# Mutations in a minibinder against a Sodalis glossinidius OmpR/PhoB-type protein

The target is an OmpR/PhoB-type domain-containing protein from Sodalis glossinidius.

Target sequence: MQLIVLKKYIINDIIEFNADECVLVYIHTGDVTPLTLSTSRLLEYFVNSGGIILTRESLLENVWSKYGLTASGNNLNQYVSVLRRTLAGLGINNFIDTLPKVGFKLNPGVTITLPSDGEIAEHMPLVDHEKLSVVD

Starting binder sequence: PPPLTQEQLLDLWDKQMEIYDLANEILRDEAGADEKIDRLEEIFNEIGPAAAERFAAFRRTYEEAGPKASGIKLYDQIFEIVKALMQ

All structures and binding effects described here are computed predictions, not laboratory measurements.

## Trial 1: D14Q+R28K

In the binder's first helix, D14 rests against target P100 and holds target K101 through a salt bridge and a hydrogen bond to its backbone. Binder R28 touches target N93. The D14Q+R28K variant is predicted to bind far less avidly than the starting design, which remains the current lead. No reliable complex emerges. Losing the charge that pairs with K101 is a plausible cause, although the mutations are not tested separately.

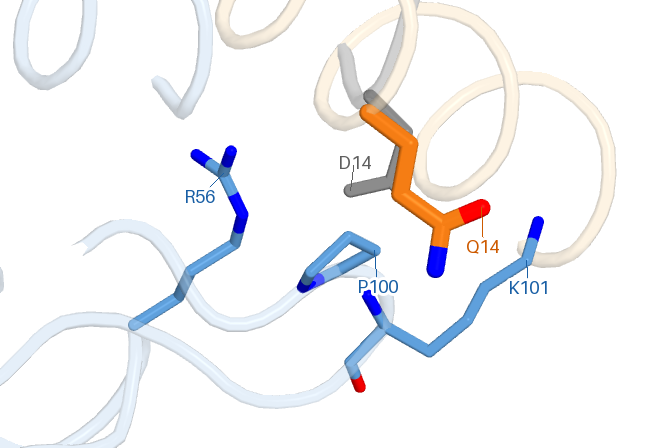
D14Q overlaid on the earlier pose, with the old side chain gray, the new one orange and target R56, P100 and K101 blue. These views use one predicted model apiece and draw its polar contacts as dashes; the text follows the consensus of the predictions, so the two can differ.

## Trial 2: Q16V+I72Q+Y75S

Binder Q16 hydrogen-bonds to target N74 and N77, loop residue I72 grazes target R85, and Y75 in the fourth helix hydrogen-bonds to target S81 and leans on R85. With Q16V+I72Q+Y75S, predicted binding deteriorates sharply, and the mutations are dropped. The binder's placement becomes uncertain. Valine lacks a hydrogen-bonding side chain and serine lacks tyrosine's reach, so either could contribute.

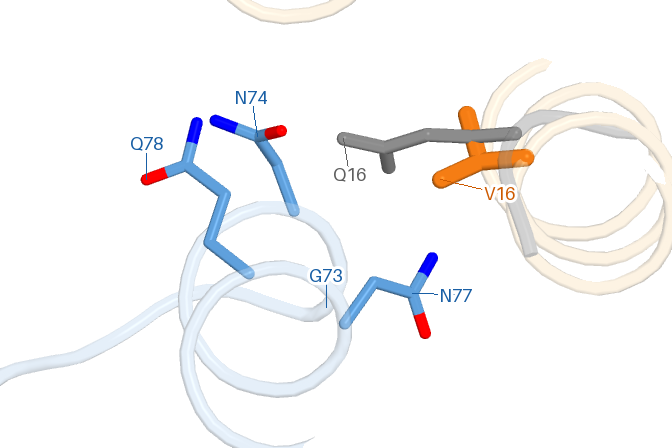
Q16V overlaid on the earlier pose, beside target G73, N74, N77 and Q78.

## Trial 3: N24I

N24, in the binder's first helix, makes only glancing contact with target R84. The N24I form is predicted to perform better against the target and becomes the current lead. I24 lies against target R84 and R85, and binder R28 gains a hydrogen bond to target N93. Arginine has a nonpolar stem beneath its charged tip, which isoleucine probably covers better than asparagine does.

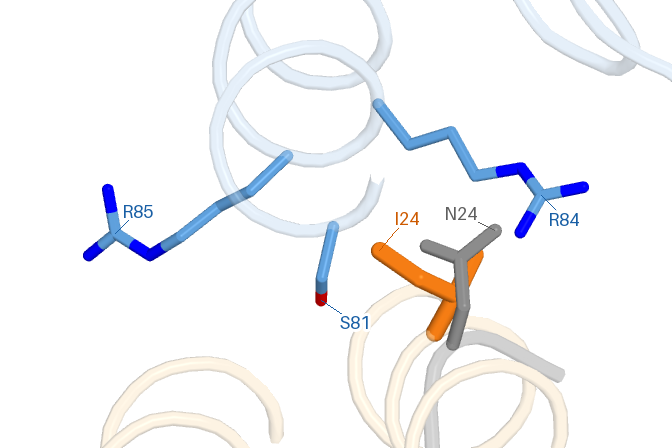
N24I with target S81, R84 and R85.

## Trial 4: Q16D+M17Y+R28E

Binder Q16 hydrogen-bonds to target N74 and N77, M17 nestles among target N77, V80, T98 and F104, and R28 hydrogen-bonds to target N93. The Q16D+M17Y+R28E form is expected to grip much less tightly than the current lead and is set aside. It has no well-defined binding mode. A rigid ring might crowd the methionine site, or the added negative charges might be poorly accommodated.

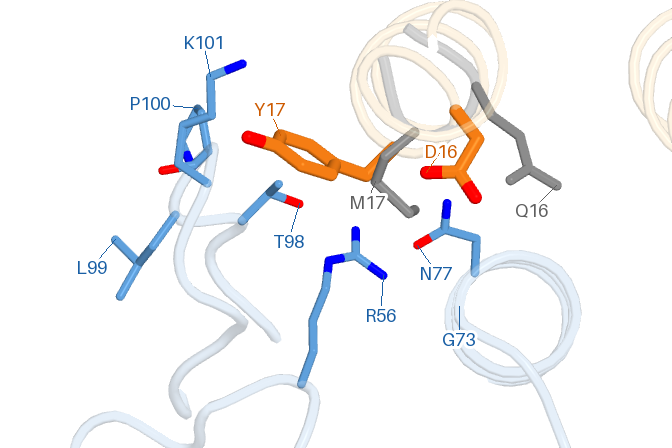
M17Y and Q16D overlaid on the earlier pose, with target R56, G73, N77, T98, L99, P100 and K101.

## Trial 5: Q16E

Q16E alone replaces the binder amide that hydrogen-bonds to target N74 and N77. With this mutation, the target is predicted to find the binder a far looser partner, so Q16 stays. No dependable arrangement of the chains results. Glutamate has almost the same shape as glutamine, which suggests that the problem is its charge or its side chain's inability to donate a hydrogen bond.

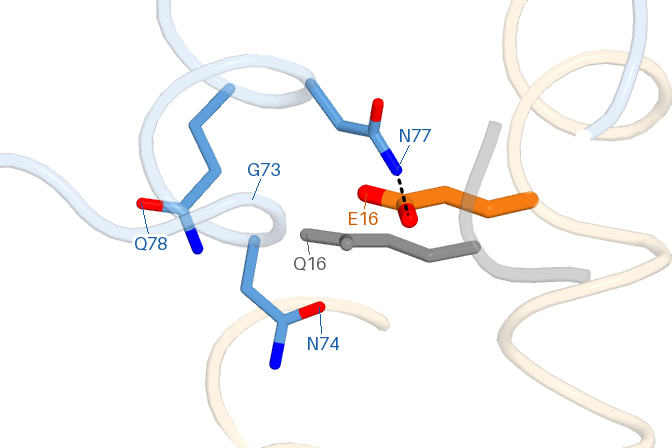
Q16E with target G73, N74, N77 and Q78.

## Trial 6: E35A+I72P

E35, in the binder's second helix, has no persistent target contact, and loop residue I72 only brushes target R85. The E35A+I72P variant is expected to bind more avidly than the current lead, and both mutations are carried forward with N24I. A35 and P72 engage the target no more than their predecessors, so the contacts do not explain the gain. Proline may stiffen the loop, or alanine may stabilize its helix.

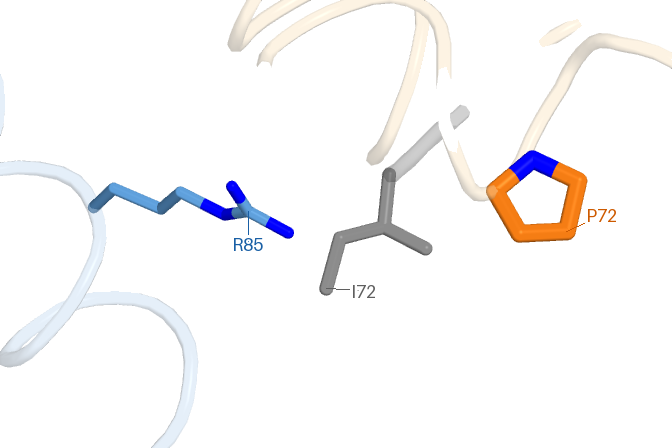
I72P with target R85.

## Trial 7: D11N+M17F+R28I

Binder D11 forms a salt bridge with target K101, M17 sits against target N77, V80 and F104, and R28 hydrogen-bonds to target N93. With D11N+M17F+R28I, computed binding deteriorates greatly, and the current lead stands. The variant cannot be placed reliably. It removes a charge pair, enlarges a closely surrounded side chain and gives up a polar contact, any of which could matter.

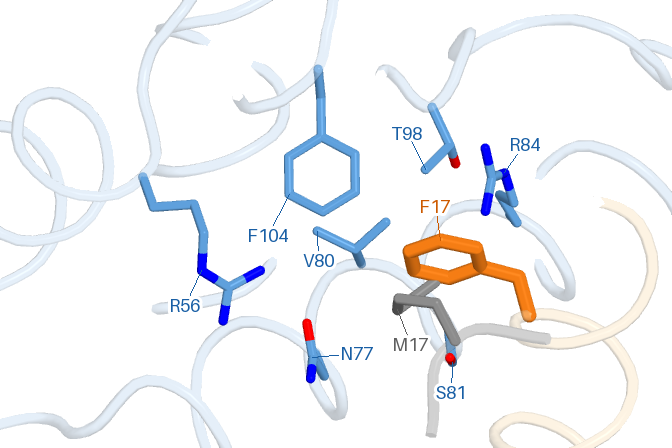
M17F with target R56, N77, V80, S81, R84, T98 and F104.

## Trial 8: W13S+R28N+K83L

Binder W13 covers target R56, G73 and N74 and makes a backbone hydrogen bond to target N77. Binder R28 bonds to target N93, while K83 skims target Q78. The W13S+R28N+K83L form is predicted to perform far worse than the current lead and is discarded.

S13 hydrogen-bonds to target R56 and N77, N28 retains the bond to N93, and L83 settles against Q78. Elsewhere, binder Q16 loses its bond to target N74, and I24 loses contact with target R85. The new contacts may fail to replace tryptophan's broad surface, though that mutation is not isolated.

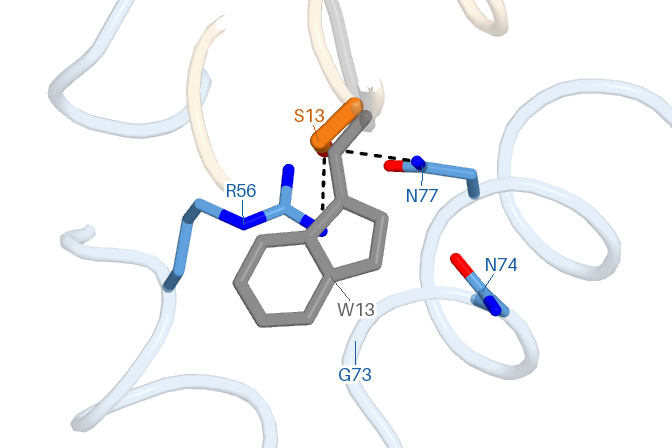
W13S with target R56, G73, N74 and N77.

## Trial 9: W13F+D76N

W13F+D76N alters the binder ring that covers target R56, G73 and N74, along with the fourth-helix aspartate that pairs with target R85. This form is modelled as gripping far less tightly, and neither mutation is kept. Its contacts are too uncertain to describe. The smaller ring, the neutralized charge or both could be responsible.

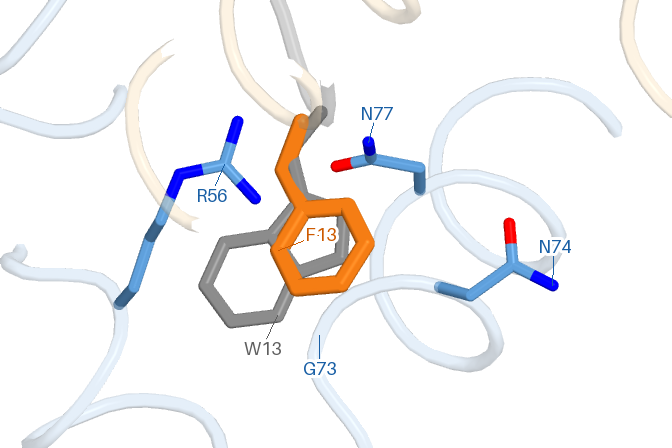
W13F with target R56, G73, N74 and N77.

## Trial 10: Y75K

Binder Y75 hydrogen-bonds to target S81 and lies along target R85. If Y75K is introduced, the binder is expected to be a much looser partner, so tyrosine is retained. K75 makes no lasting target contact. Binder Q16 also loses its hydrogen bonds to target N74 and N77, while D14 gains a salt bridge with target R56. These distant changes suggest that the binder shifts, perhaps because a positive side chain replaces the ring beside a target arginine.

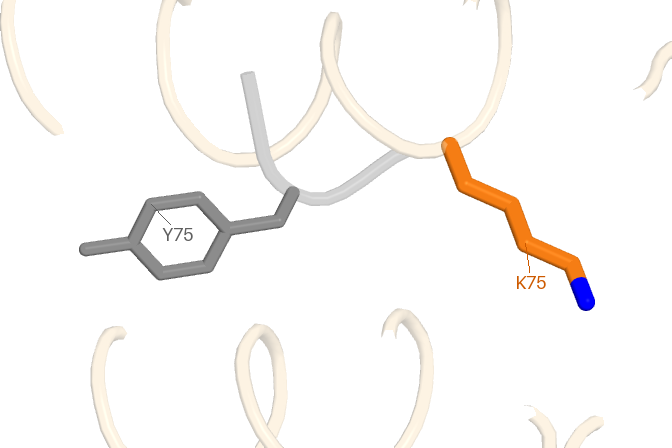
Y75K, with the old binder overlaid on the new pose and no target residue near enough to draw.

## Trial 11: M17Y

M17Y, now on its own, replaces the binder methionine lodged against target N77, V80 and F104. The variant is predicted to bind much less avidly than the current lead and is not adopted. No convincing complex forms in the prediction. This largely nonpolar site probably accommodates a slim, flexible chain more readily than an aromatic ring, consistent with trials 4 and 7.

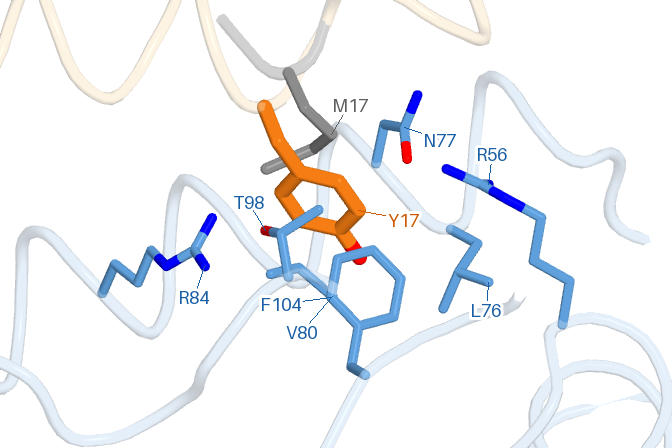
M17Y overlaid on the earlier pose, with target R56, L76, N77, V80, R84, T98 and F104.

## Trial 12: D11N

Binder D11 pairs with target K101, and D11N removes its charge while preserving its size. Predicted binding deteriorates steeply versus the current lead, which keeps D11. The binder has no dependable position on the target. Such a large response to a small change suggests that the salt bridge helps anchor this end of the helix.

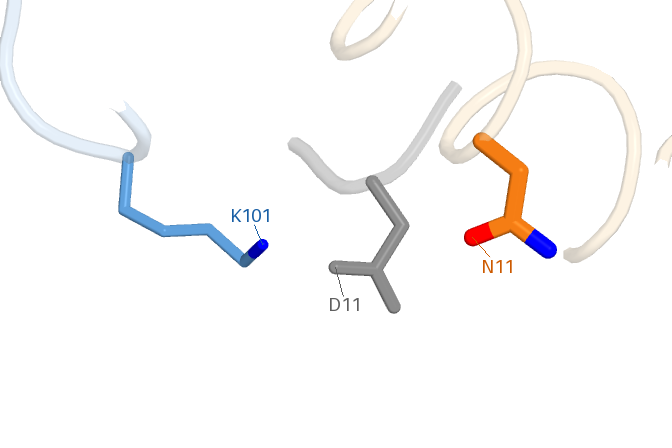
D11N overlaid on the earlier pose, beside target K101.

## Trial 13: Y20T+L27D

Binder Y20 spreads over target N77, Q78 and S81, whereas L27 just reaches target R85. The Y20T+L27D form is computed to perform far worse than the current lead and is dropped. Its bound arrangement is unresolved. Threonine probably cannot span the surface that tyrosine covers, but a contribution from L27D cannot be excluded.

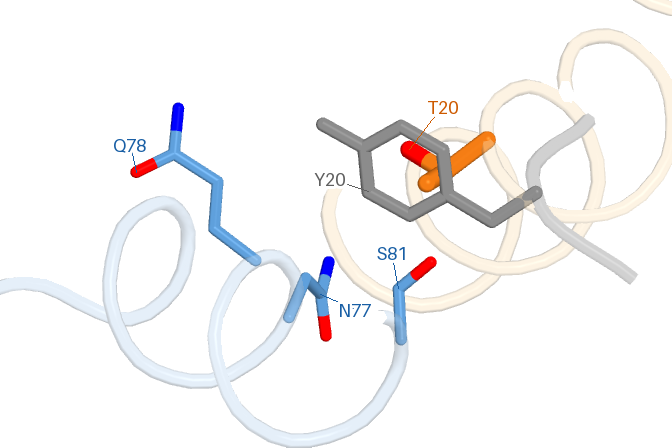
Y20T with target N77, Q78 and S81.

## Trial 14: Q16T+L27E+R28Q

Binder Q16 hydrogen-bonds to target N74 and N77, L27 lightly contacts target R85, and R28 bonds to target N93. The Q16T+L27E+R28Q form is predicted to grip more tightly, and all three mutations enter the current lead.

T16 keeps a hydrogen bond to target N77, E27 forms a salt bridge with target R85, and Q28 rests on target A88. The bonds to N74 and N93 thus appear dispensable in this combination. The new charge pair and the removal of a positive charge near the target's arginines may both help, but no mutation can be credited alone.

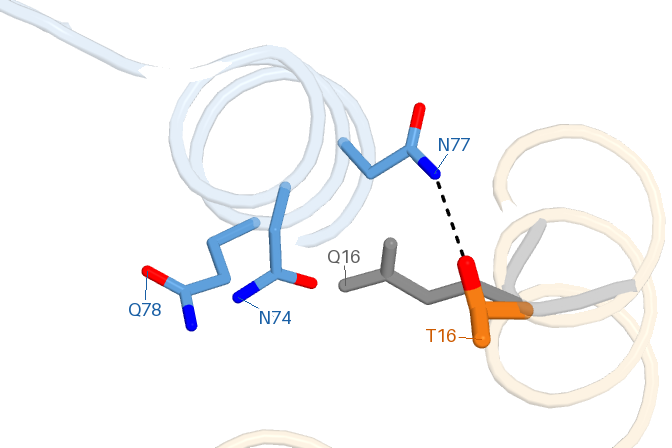
Q16T with target N74, N77 and Q78.

## Trial 15: I24H

Binder I24 lies against target R84 and R85. With I24H in place, the target is expected to find the binder a looser partner, so isoleucine stays. H24 touches the same arginines, and the contacts alone do not explain the decline. Histidine, like the original asparagine, is more polar than isoleucine and may suit their nonpolar stems less well.

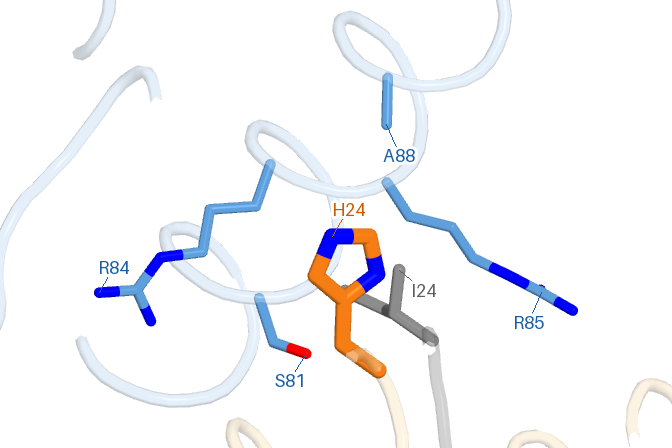
I24H with target S81, R84, R85 and A88.

## Trial 16: Y20G

Y20G removes the binder side chain covering target N77, Q78 and S81. The variant is expected to bind far less avidly than the current lead and is set aside. No trustworthy placement is found. As with threonine at this position, lost ring contact is a likely cause, and glycine may also destabilize the helix.

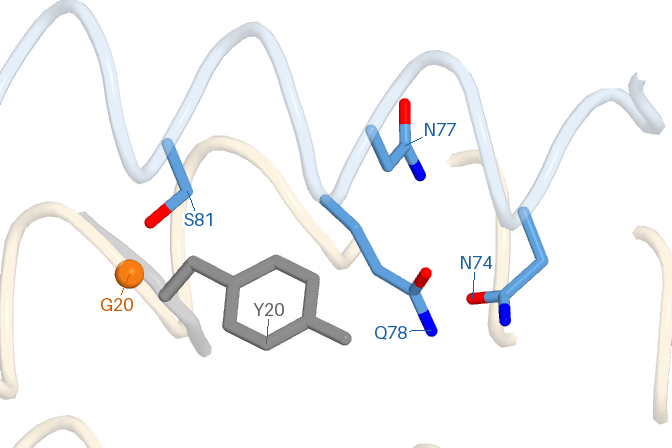
Y20G overlaid on the earlier pose, with target N74, N77, Q78 and S81.

## Trial 17: Y75M

Binder Y75 offers a hydrogen bond to target S81 and a flat surface to target R85. With Y75M, modelled binding deteriorates severely, and the current lead is unchanged. M75 touches both residues but lacks the hydrogen bond. Binder Y20 gains a bond to target N74, and I24 gains contact with S81. Together with the lysine and serine variants, this suggests a need for tyrosine's ring, its far-reaching hydroxyl or both.

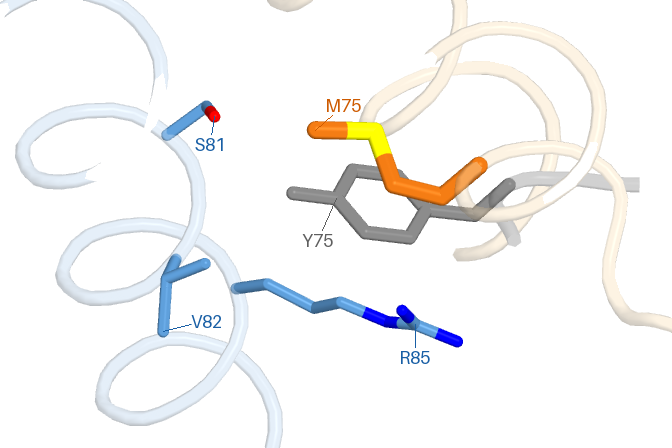
Y75M with target S81, V82 and R85.

## Trial 18: D21S

Binder D21 forms a salt bridge with target R84. The D21S form is predicted to perform far worse than the current lead, so aspartate remains. The prediction yields no credible complex. Serine is shorter and uncharged, and probably cannot replace the pairing with arginine.

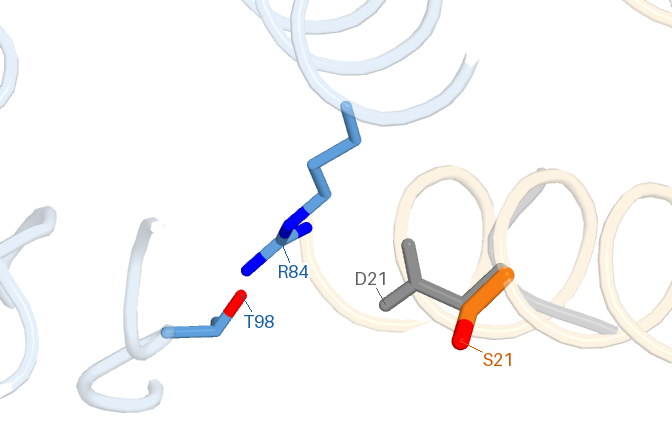
D21S overlaid on the earlier pose, beside target R84 and T98.

## Final design

The best design is the lead from trial 14, carrying Q16T+N24I+L27E+R28Q+E35A+I72P. It is predicted to bind far better than the starting design, and its interface is modelled with confidence.

Final binder sequence: PPPLTQEQLLDLWDKTMEIYDLAIEIEQDEAGADAKIDRLEEIFNEIGPAAAERFAAFRRTYEEAGPKASGPKLYDQIFEIVKALMQ

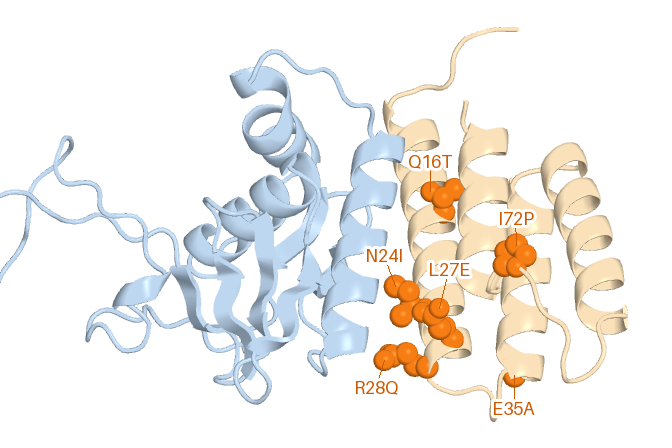
The final complex, with the target pale blue, the binder pale orange and side chains that differ from the start as orange spheres.

## What the target wants from a binder

The predictions favor acidic side chains facing the target's basic residues: binder D11 and D14 at target K101, D21 at target R84, and E27 and D76 at target R85. Single mutations support the need for D11 and D21, while evidence for the others comes from combinations.

They also favor a closely fitting core. This comprises flexible M17 against target V80 and F104, broad Y20 over target N77, Q78 and S81, nonpolar I24 along target R84 and R85, and Y75 hydrogen-bonded to S81. Binder W13 appears valuable over target R56 and G73, though it is never changed alone. At binder position 16, a neutral hydrogen-bonding residue such as threonine or glutamine suits target N77. Binder A35 and P72 are favored as a pair, for reasons the contacts do not reveal.

The predictions argue against neutralizing the binder's anchoring aspartates, replacing its interface aromatics with smaller or more flexible residues, or placing an acid at position 16, an aromatic ring at 17 or a polar side chain at 24.